# Fitting a nanobody to a LysR family regulator

How does a binder grip a surface where charged side chains lie among nonpolar ones? Covering a nonpolar patch is generally favorable, but covering a charge costs it its water, and something must compensate. The largely helical site on this LysR family transcriptional regulator from Pseudomonadota poses that problem.

Target sequence: MDRFLSIEAFVRVAETRSFAEAARQLGVTNSVVTHRVQQLERFIEAPLFHRSTRHVRLSEVGETYYKQCAEAVCMLTDLTAPMRG

Starting nanobody: QVQLVESGGGLVQAGDSLRVSCAGSGFAFRNYIMGWFRQAPGKEREFVASIWPAGVADYADSVRGRFTISRDNAESMMYLQMNSLKPEDTAVYYCAASSDVTRPLTSVEDVDYWGQGTQVTVSS

The two are predicted to dock like this:
């Protein structure tokens, strides 16, 4: 598992509230986004989203993990932003 | 002592572009959903755009495709680039921040902190 790609996918799904929109923004297929989120859930041994809702919504574990993951993604984006502008 | 300070407002002609800025201080800017709301004379304050910590943006339908929100977490700055301005965009534009990252910032009730506002006037 590429841990960063899985975290990036998770954060994008959380913020867009849509696996499909996350996939479009990341430039990958819906199945790739789903797989990356599932790999992350297997790694942490907990669901990150409520499995029974029609709308994408973070689980309690998902909320906690998002706060950690979003900060990490922001920090990495900040490191590369000046290089491209 | 949280502060949100808007700047860049002014008087422009219909069809022009304008960029407004918001500087945040006194809180962990990178952990907040940041947003722009606006209030025209005699109307209620309404959602314009918001941007999540990792950069996903949400827009009101009335501005989608014309306005672009962005943020610079390292400098604690948020921006709103407003293109193809219309007289209907005339309003005071308010910077907003919300710490609740479990849902989008699209409602005035969800705002934790407000700026003082910057006037944007679009003449025909």
């Amino acid at each position: 598992m590429d841990r960063f790609l899985s975290i990036e996918a998770f954060v994008r799904v959380a913020e867009t509230r849509s696996f499909a929109e996350a996939a479009r923004q990341l430039g990958v297929t819906n199945s790739v986004v789903t797989h990356r989120v599932q790999q992350l859930e297997r790694f942490i041994e907990a669901p990150l989203f409520h499995r029974s809702t029609r709308h994408v919504r973070l689980s309690e574990v998902g909320e906690t993990y998002y706060k950690q993951c979003a900060e990490a993604v922001c920090m990495l984006t900040d490191l590369t932003a000046p290089m491209r502008g | 002592q949280v502060q949100l300070v808007e700047s860049g407002g002014g008087l422009v002609q219909a069809g022009d572009s304008l960029r407004v800025s918001c500087a945040g201080s006194g809180f962990a800017f990178r952990n907040y959903i940041m947003g722009w709301f606006r209030q025209a004379p005699g109307k209620e304050r309404e959602f314009v755009a918001s941007i999540w910590p990792a950069g996903v943006a949400d827009y009101a339908d009335s501005v989608r495709g014309r306005f672009t929100i962005s943020r610079d977490n390292a400098e604690s700055m948020m921006y709103l680039q407003m293109n193809s301005l219309k007289p209907e965009d005339t309003a005071v534009y308010y910077c907003a921040a919300s710490s609740d990252v479990t849902r989008p910032l699209t409602s005035v009730e969800d705002v934790d902190y407000w700026g003082q506002g910057t006037q944007v006037t679009v003449s025909s």

Every structure and outcome here is computed, with changes in binding inferred from models of the complex and never measured. Numbering is sequential along each chain, with no antibody scheme applied.

Initially, the binder's CDR2 loop meets target Glu15, Thr16 and Arg17, CDR3 rests on target Arg17, Glu63, Tyr66 and Lys67, and binder Arg30 in CDR1 forms a salt bridge with target Asp78. Each step mutates the reference, the best nanobody so far.

## Around CDR2

Step 1. What happens with phenylalanine in place of Trp52 and, in CDR3, serine in place of Thr102?

Result: The ranking hardly moves, so the reference stays. The smaller ring still lies against target Glu15. Serine loses threonine's contact with target Glu63, while the backbone of binder Gly55 gains a hydrogen bond to that same Glu15.

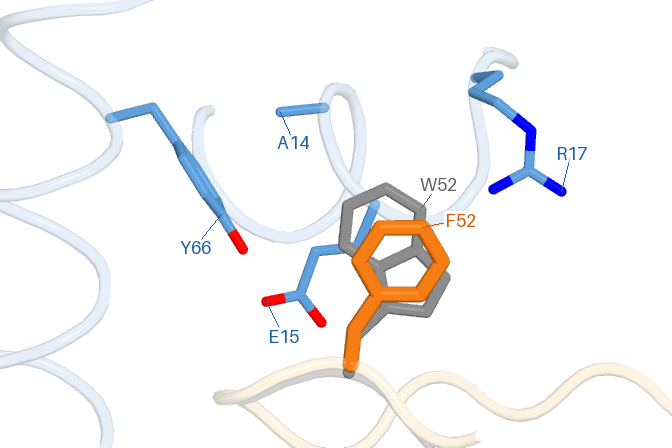
Phenylalanine in place of Trp52 near target Glu15, Arg17 and Tyr66, with the old side chain gray, the new one orange and target residues blue. In every panel, a dashed line is a polar contact in that particular model; the description keeps to bonds found in a majority of the models.

Step 2. What about arginine in place of Pro53?

Result: Computed binding goes down sharply, and no reliable complex emerges. Proline only grazes target Glu15, Tyr66, Ala70 and Cys74. A long, charged side chain may be hard to accommodate in these partly nonpolar surroundings.

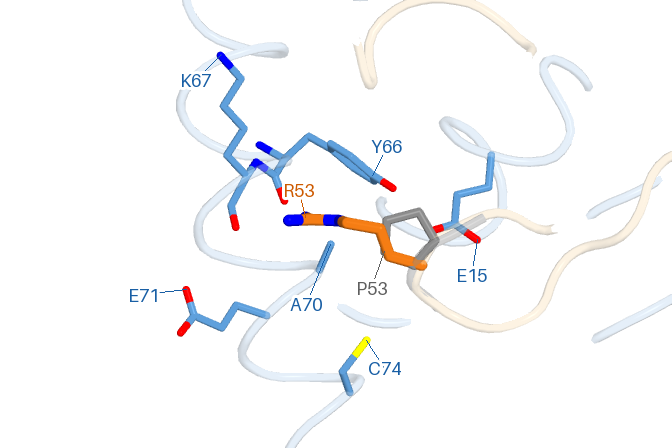
Arginine in place of Pro53, overlaid on the reference pose near target Glu15, Tyr66, Ala70 and Cys74.

Step 3. How does serine in place of Pro53 fare, with glycine in place of Asp58?

Result: The variant ranks far worse, and its placement is uncertain. Glycine cannot make aspartate's salt bridge with target Arg17, and both mutations could loosen the loop. Either may be responsible.

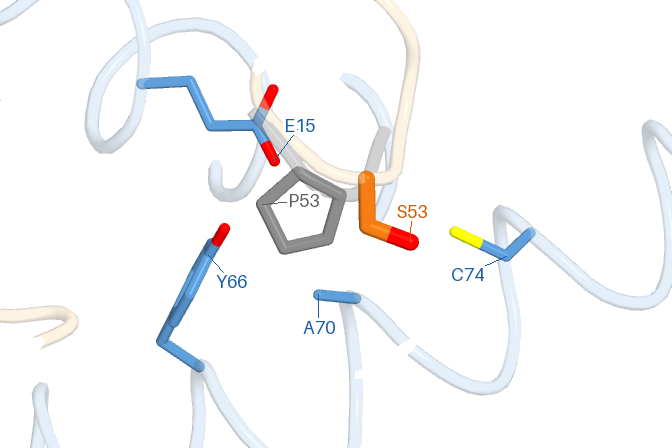
Serine in place of Pro53, overlaid on the reference pose near target Glu15, Tyr66, Ala70 and Cys74.

Step 4. What follows from tyrosine in place of Ala54 and aspartate in place of Val56?

Result: Predicted affinity is much lower, with no dependable docking. Both original residues hydrogen-bond to target Glu15 through their backbones, and valine also presses against target Glu15 and Thr16. Aspartate could repel the glutamate, though tyrosine's share is unknown.

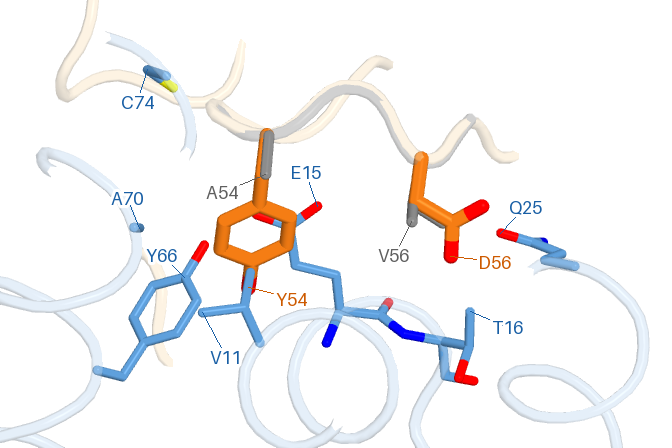
Tyrosine in place of Ala54 and aspartate in place of Val56, overlaid on the reference pose near target Val11, Glu15 and Thr16.

Step 5. And alanine in place of Pro53, with arginine in place of Val101 in CDR3?

Result: This pair ranks far worse and finds no convincing position. Valine normally rests on target Tyr66 and Lys67, so arginine might bring like charges together. Alanine's effect cannot be separated out.

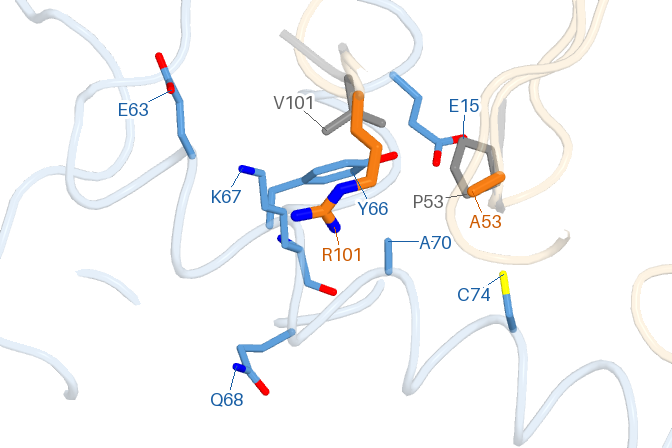
Arginine in place of Val101 and alanine in place of Pro53, overlaid on the reference pose near target Glu15, Tyr66 and Lys67.

Step 6. What does asparagine do in place of both Ala54 and Gly55?

Result: Computed binding goes down steeply, leaving the arrangement unresolved. Ala54 bonds to target Glu15, which Gly55 just brushes. Larger polar side chains may disturb this turn or be costly to bury.

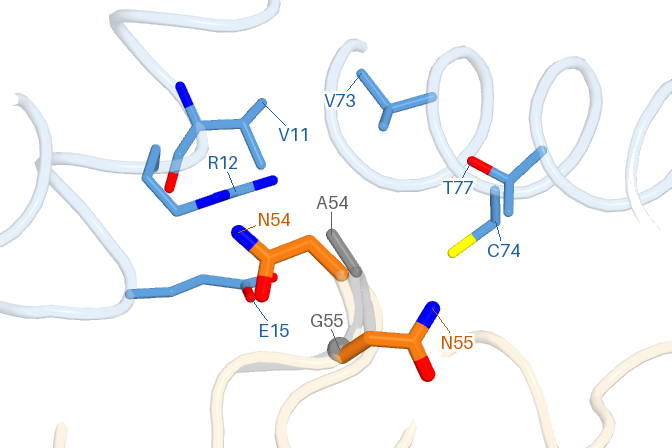
Asparagine in place of Ala54 and Gly55, overlaid on the reference pose near target Val11, Glu15 and Val73.

Step 7. How about leucine in place of Pro53 and phenylalanine in place of Ala54?

Result: Predicted affinity is higher, and this becomes the reference. Leucine leans on target Tyr66 and makes backbone hydrogen bonds to target Glu15 and Tyr66; unlike proline, it has a backbone NH to offer. Phenylalanine keeps alanine's backbone bond and spreads over target Val11, Glu15, Tyr66, Cys69, Ala70 and Val73. Together they plausibly fill a nonpolar patch, outweighing the loss of binder Arg30's salt bridge with target Asp78.

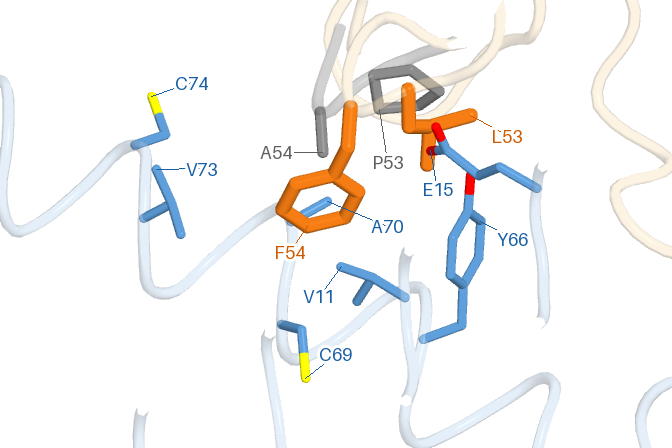
Phenylalanine in place of Ala54 and leucine in place of Pro53, near target Val11, Glu15, Tyr66, Ala70 and Val73.

Step 8. What comes of asparagine in place of Val56 and tryptophan in place of Asp58?

Result: The design ranks far worse, without a trustworthy complex. Valine's nonpolar fit against target Glu15 and Thr16 may be missed, or the bulky indole may not suit aspartate's spot near target Arg17.

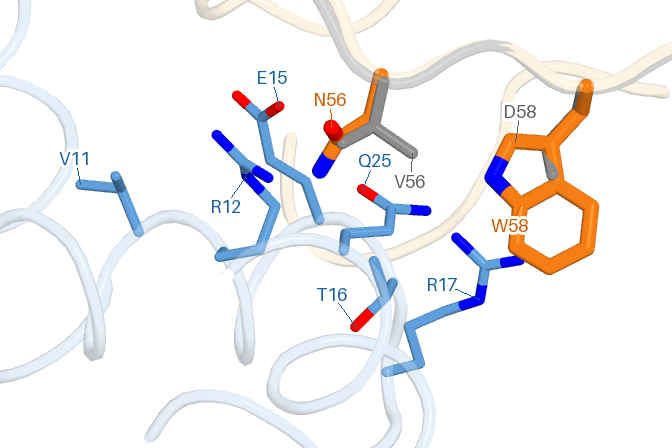
Asparagine in place of Val56 and tryptophan in place of Asp58, overlaid on the reference pose near target Glu15, Thr16 and Arg17.

## Along CDR3

Step 9. What changes with asparagine in place of Thr102?

Result: Computed binding goes up, and the mutation is carried forward. Threonine simply rests on target Glu63. Asparagine hydrogen-bonds to that glutamate and to the backbone of target Leu58, while nestling against target Arg57 and Leu58. Its amide apparently reaches polar partners that threonine misses. Binder Arg30 also gains packing and a salt bridge with target Glu71.

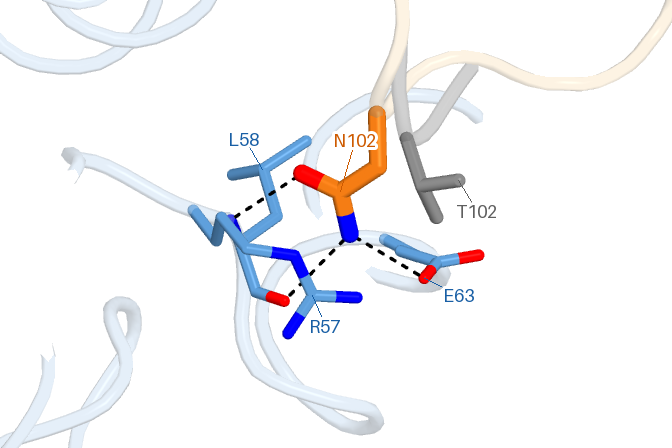
Asparagine in place of Thr102, near target Arg57, Leu58 and Glu63.

Step 10. And proline in place of Val108?

Result: Predicted affinity is essentially unchanged, so valine stays. Neither residue makes lasting contact with the target, which probably explains the indifference.

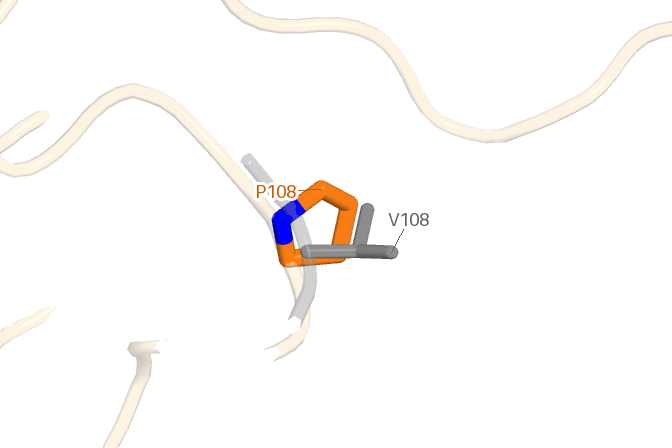
Proline in place of Val108, with no target residue near enough to draw.

## Across the three loops

Step 11. What is the effect of asparagine in place of Phe54 and tryptophan in place of Gly55?

Result: Computed binding goes down drastically, and no firm placement is found. An amide is probably a poor substitute for the ring over target Val11, Ala70 and Val73, and tryptophan may crowd the turn beside target Glu15.

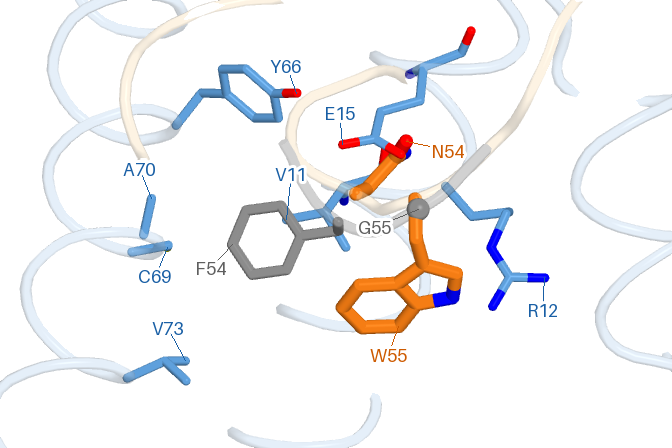
Asparagine in place of Phe54 and tryptophan in place of Gly55, overlaid on the reference pose near target Val11, Glu15, Ala70 and Val73.

Step 12. How does the design respond to leucine in place of Asn31 in CDR1 and threonine in place of Arg103 in CDR3?

Result: It ranks better, and both mutations join the reference. Leucine keeps asparagine's contact with target Lys67 and adds target Glu71, plausibly lying along their carbon stems. Arg103 has no stable partner, whereas threonine skims target Arg17, to which binder Asn102 gains a backbone hydrogen bond. Removing a positive charge nearby might help, but neither mutation is tested alone. Binder Arg30 stops packing against target Glu71, and binder Ser99 loses a backbone bond to target Lys67.

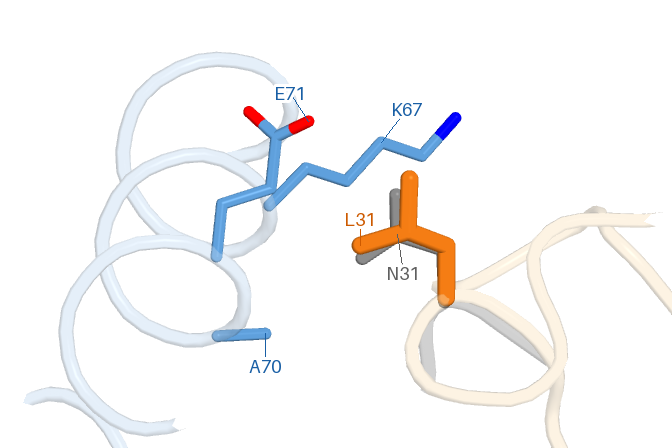
Leucine in place of Asn31, near target Lys67, Ala70 and Glu71.

Step 13. What about leucine in place of Val56 and phenylalanine in place of Val101?

Result: Predicted affinity is far lower. Leucine still touches target Glu15 and Thr16 but loses the backbone bond to Glu15. Phenylalanine keeps target Tyr66 and Lys67 but leaves target Glu63, to which binder Asn102 also loses its hydrogen bond. Extra bulk seems to displace polar contacts.

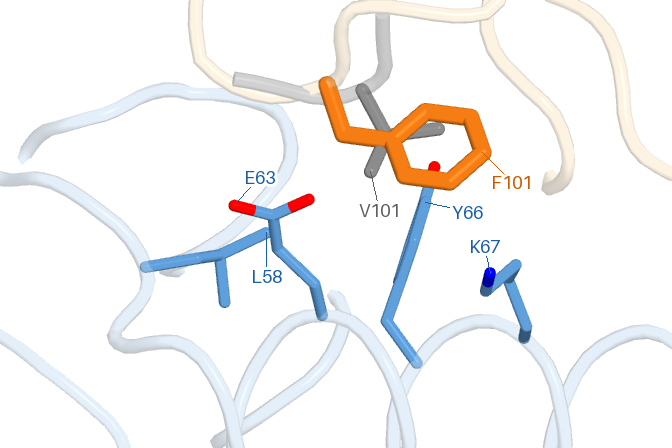
Phenylalanine in place of Val101, near target Leu58, Glu63, Tyr66 and Lys67.

## The CDR2 turn and neighboring CDR3

Step 14. What happens with leucine in place of Phe54?

Result: The two rank about equally, and phenylalanine is retained. Leucine covers less, but keeps target Val11, Ala70 and Val73 and the backbone bond to target Glu15. Binder Gly55 adds a backbone bond to that glutamate, and binder Arg30 settles against target Glu71. Nonpolar character appears more important here than aromaticity.

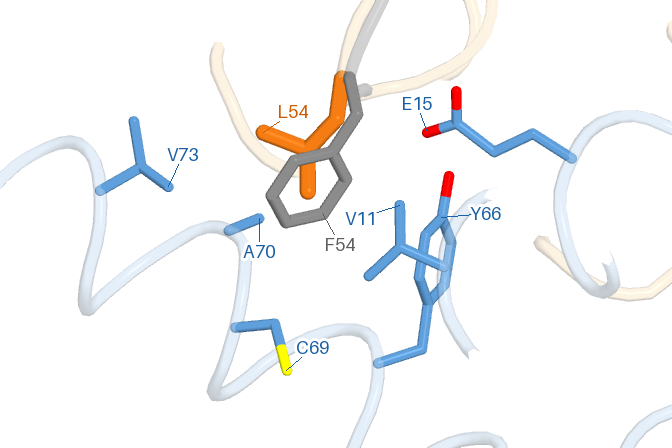
Leucine in place of Phe54, near target Val11, Glu15, Tyr66, Ala70 and Val73.

Step 15. And valine in place of Leu53?

Result: Computed binding goes down. Valine still touches target Tyr66 but loses the backbone bond to it, keeping the one to target Glu15. Binder Leu31 and Val101 both slip off target Lys67, and Val101 also leaves target Glu63. Although binder Gly55 gains a bond to target Glu15, the shorter side chain seems to seat the loops less well.

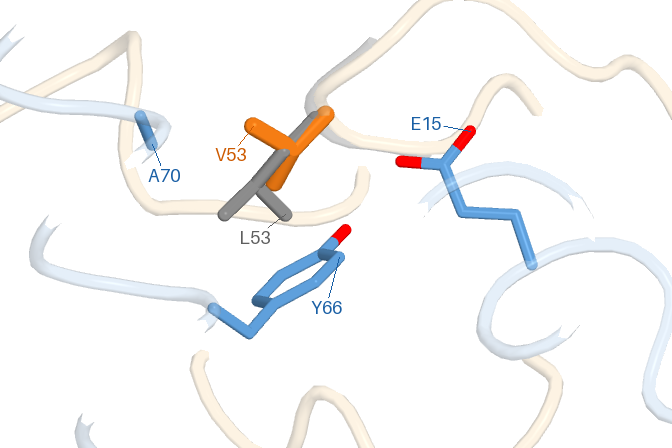
Valine in place of Leu53, near target Glu15, Tyr66 and Ala70.

Step 16. What if leucine in place of Phe54 accompanies threonine in place of Asn102?

Result: The combination ranks worse. Leucine makes the same contacts as in step 14, where it is neutral, which points to threonine. That residue retains only packing against target Glu63, giving up asparagine's hydrogen bonds to target Arg17, Leu58 and Glu63. A restored salt bridge between binder Asp58 and target Arg17 does not make up the difference.

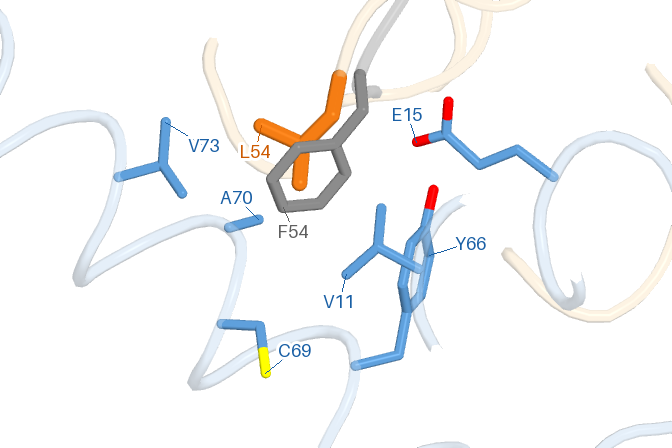
Leucine in place of Phe54, near target Val11, Glu15, Ala70 and Val73.

Step 17. How do leucine in place of Gly55 and glycine in place of Val101 fare?

Result: Predicted affinity is much lower. Leucine, like the glycine before it, scarcely meets target Glu15. Gly101 trades valine's packing against target Glu63, Tyr66 and Lys67 for glancing contacts, and binder Leu53 loses its bond to target Tyr66. Despite gains elsewhere, a gap in CDR3 or strain in CDR2 could explain the drop.

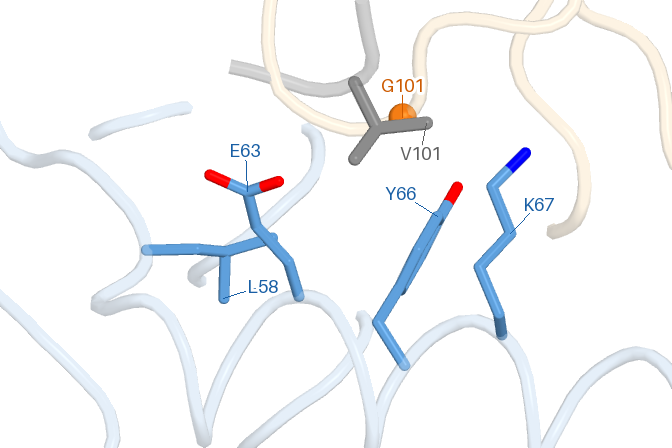
Glycine in place of Val101, near target Leu58, Glu63, Tyr66 and Lys67.

Step 18. What follows from histidine in place of Trp52 and glutamine in place of Pro104?

Result: Computed binding goes down. Tryptophan spans target Glu15 and Arg17, while histidine reaches only the glutamate. Glutamine still lies against target Arg17 but lacks proline's rigidity. Either change could weaken the predicted hold on that arginine.

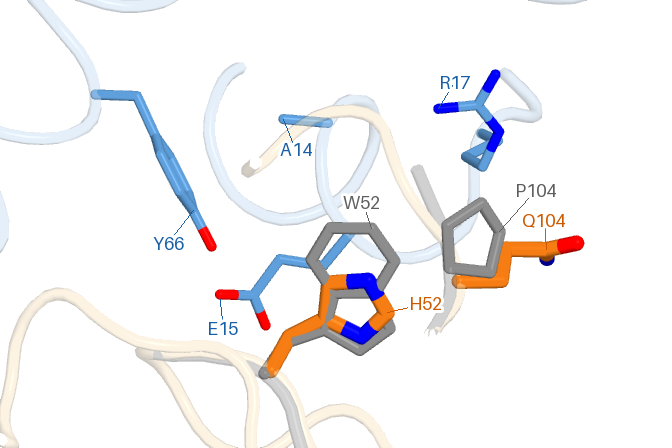
Histidine in place of Trp52 and glutamine in place of Pro104, near target Glu15 and Arg17.

## What this target wants

The best design comes from step 12 and carries Leu31, Leu53, Phe54, Asn102 and Thr103. It ranks far better than the start, and its interface is predicted with confidence.

Final nanobody: QVQLVESGGGLVQAGDSLRVSCAGSGFAFRLYIMGWFRQAPGKEREFVASIWLFGVADYADSVRGRFTISRDNAESMMYLQMNSLKPEDTAVYYCAASSDVNTPLTSVEDVDYWGQGTQVTVSS

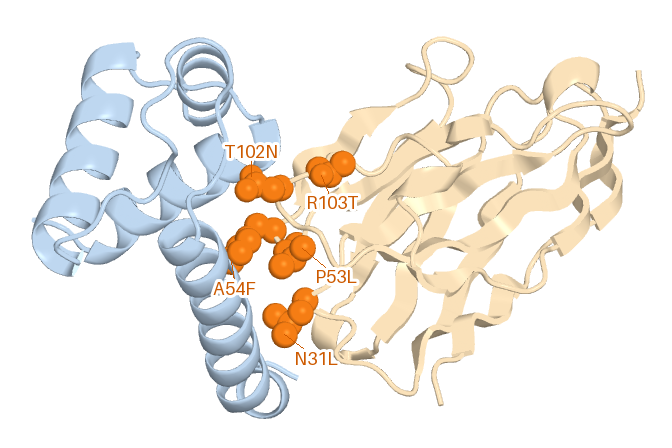
The whole final complex, with the target pale blue, the binder pale orange and side chains that differ from the start as orange spheres.

The predictions favor a CDR2 loop whose backbone at binder positions 53, 54 and 56 hydrogen-bonds to target Glu15, while its side chains supply nonpolar packing. Position 53 prefers leucine against target Tyr66, and position 54 accepts phenylalanine or leucine over target Val11, Ala70 and Val73. In CDR3, the clearest preference is asparagine at 102, bonding to target Arg17, Leu58 and Glu63.

Evidence from paired mutations is less certain, but supports Gly55, compact valines at 56 and 101, Trp52 and Pro104 against target Arg17, and Leu31 along target Lys67 and Glu71, together with Thr103. The models argue against arginine or valine at 53 and, more tentatively, against polar residues at 54 or 56, side chains at 55, and charge, bulk or a gap at 101.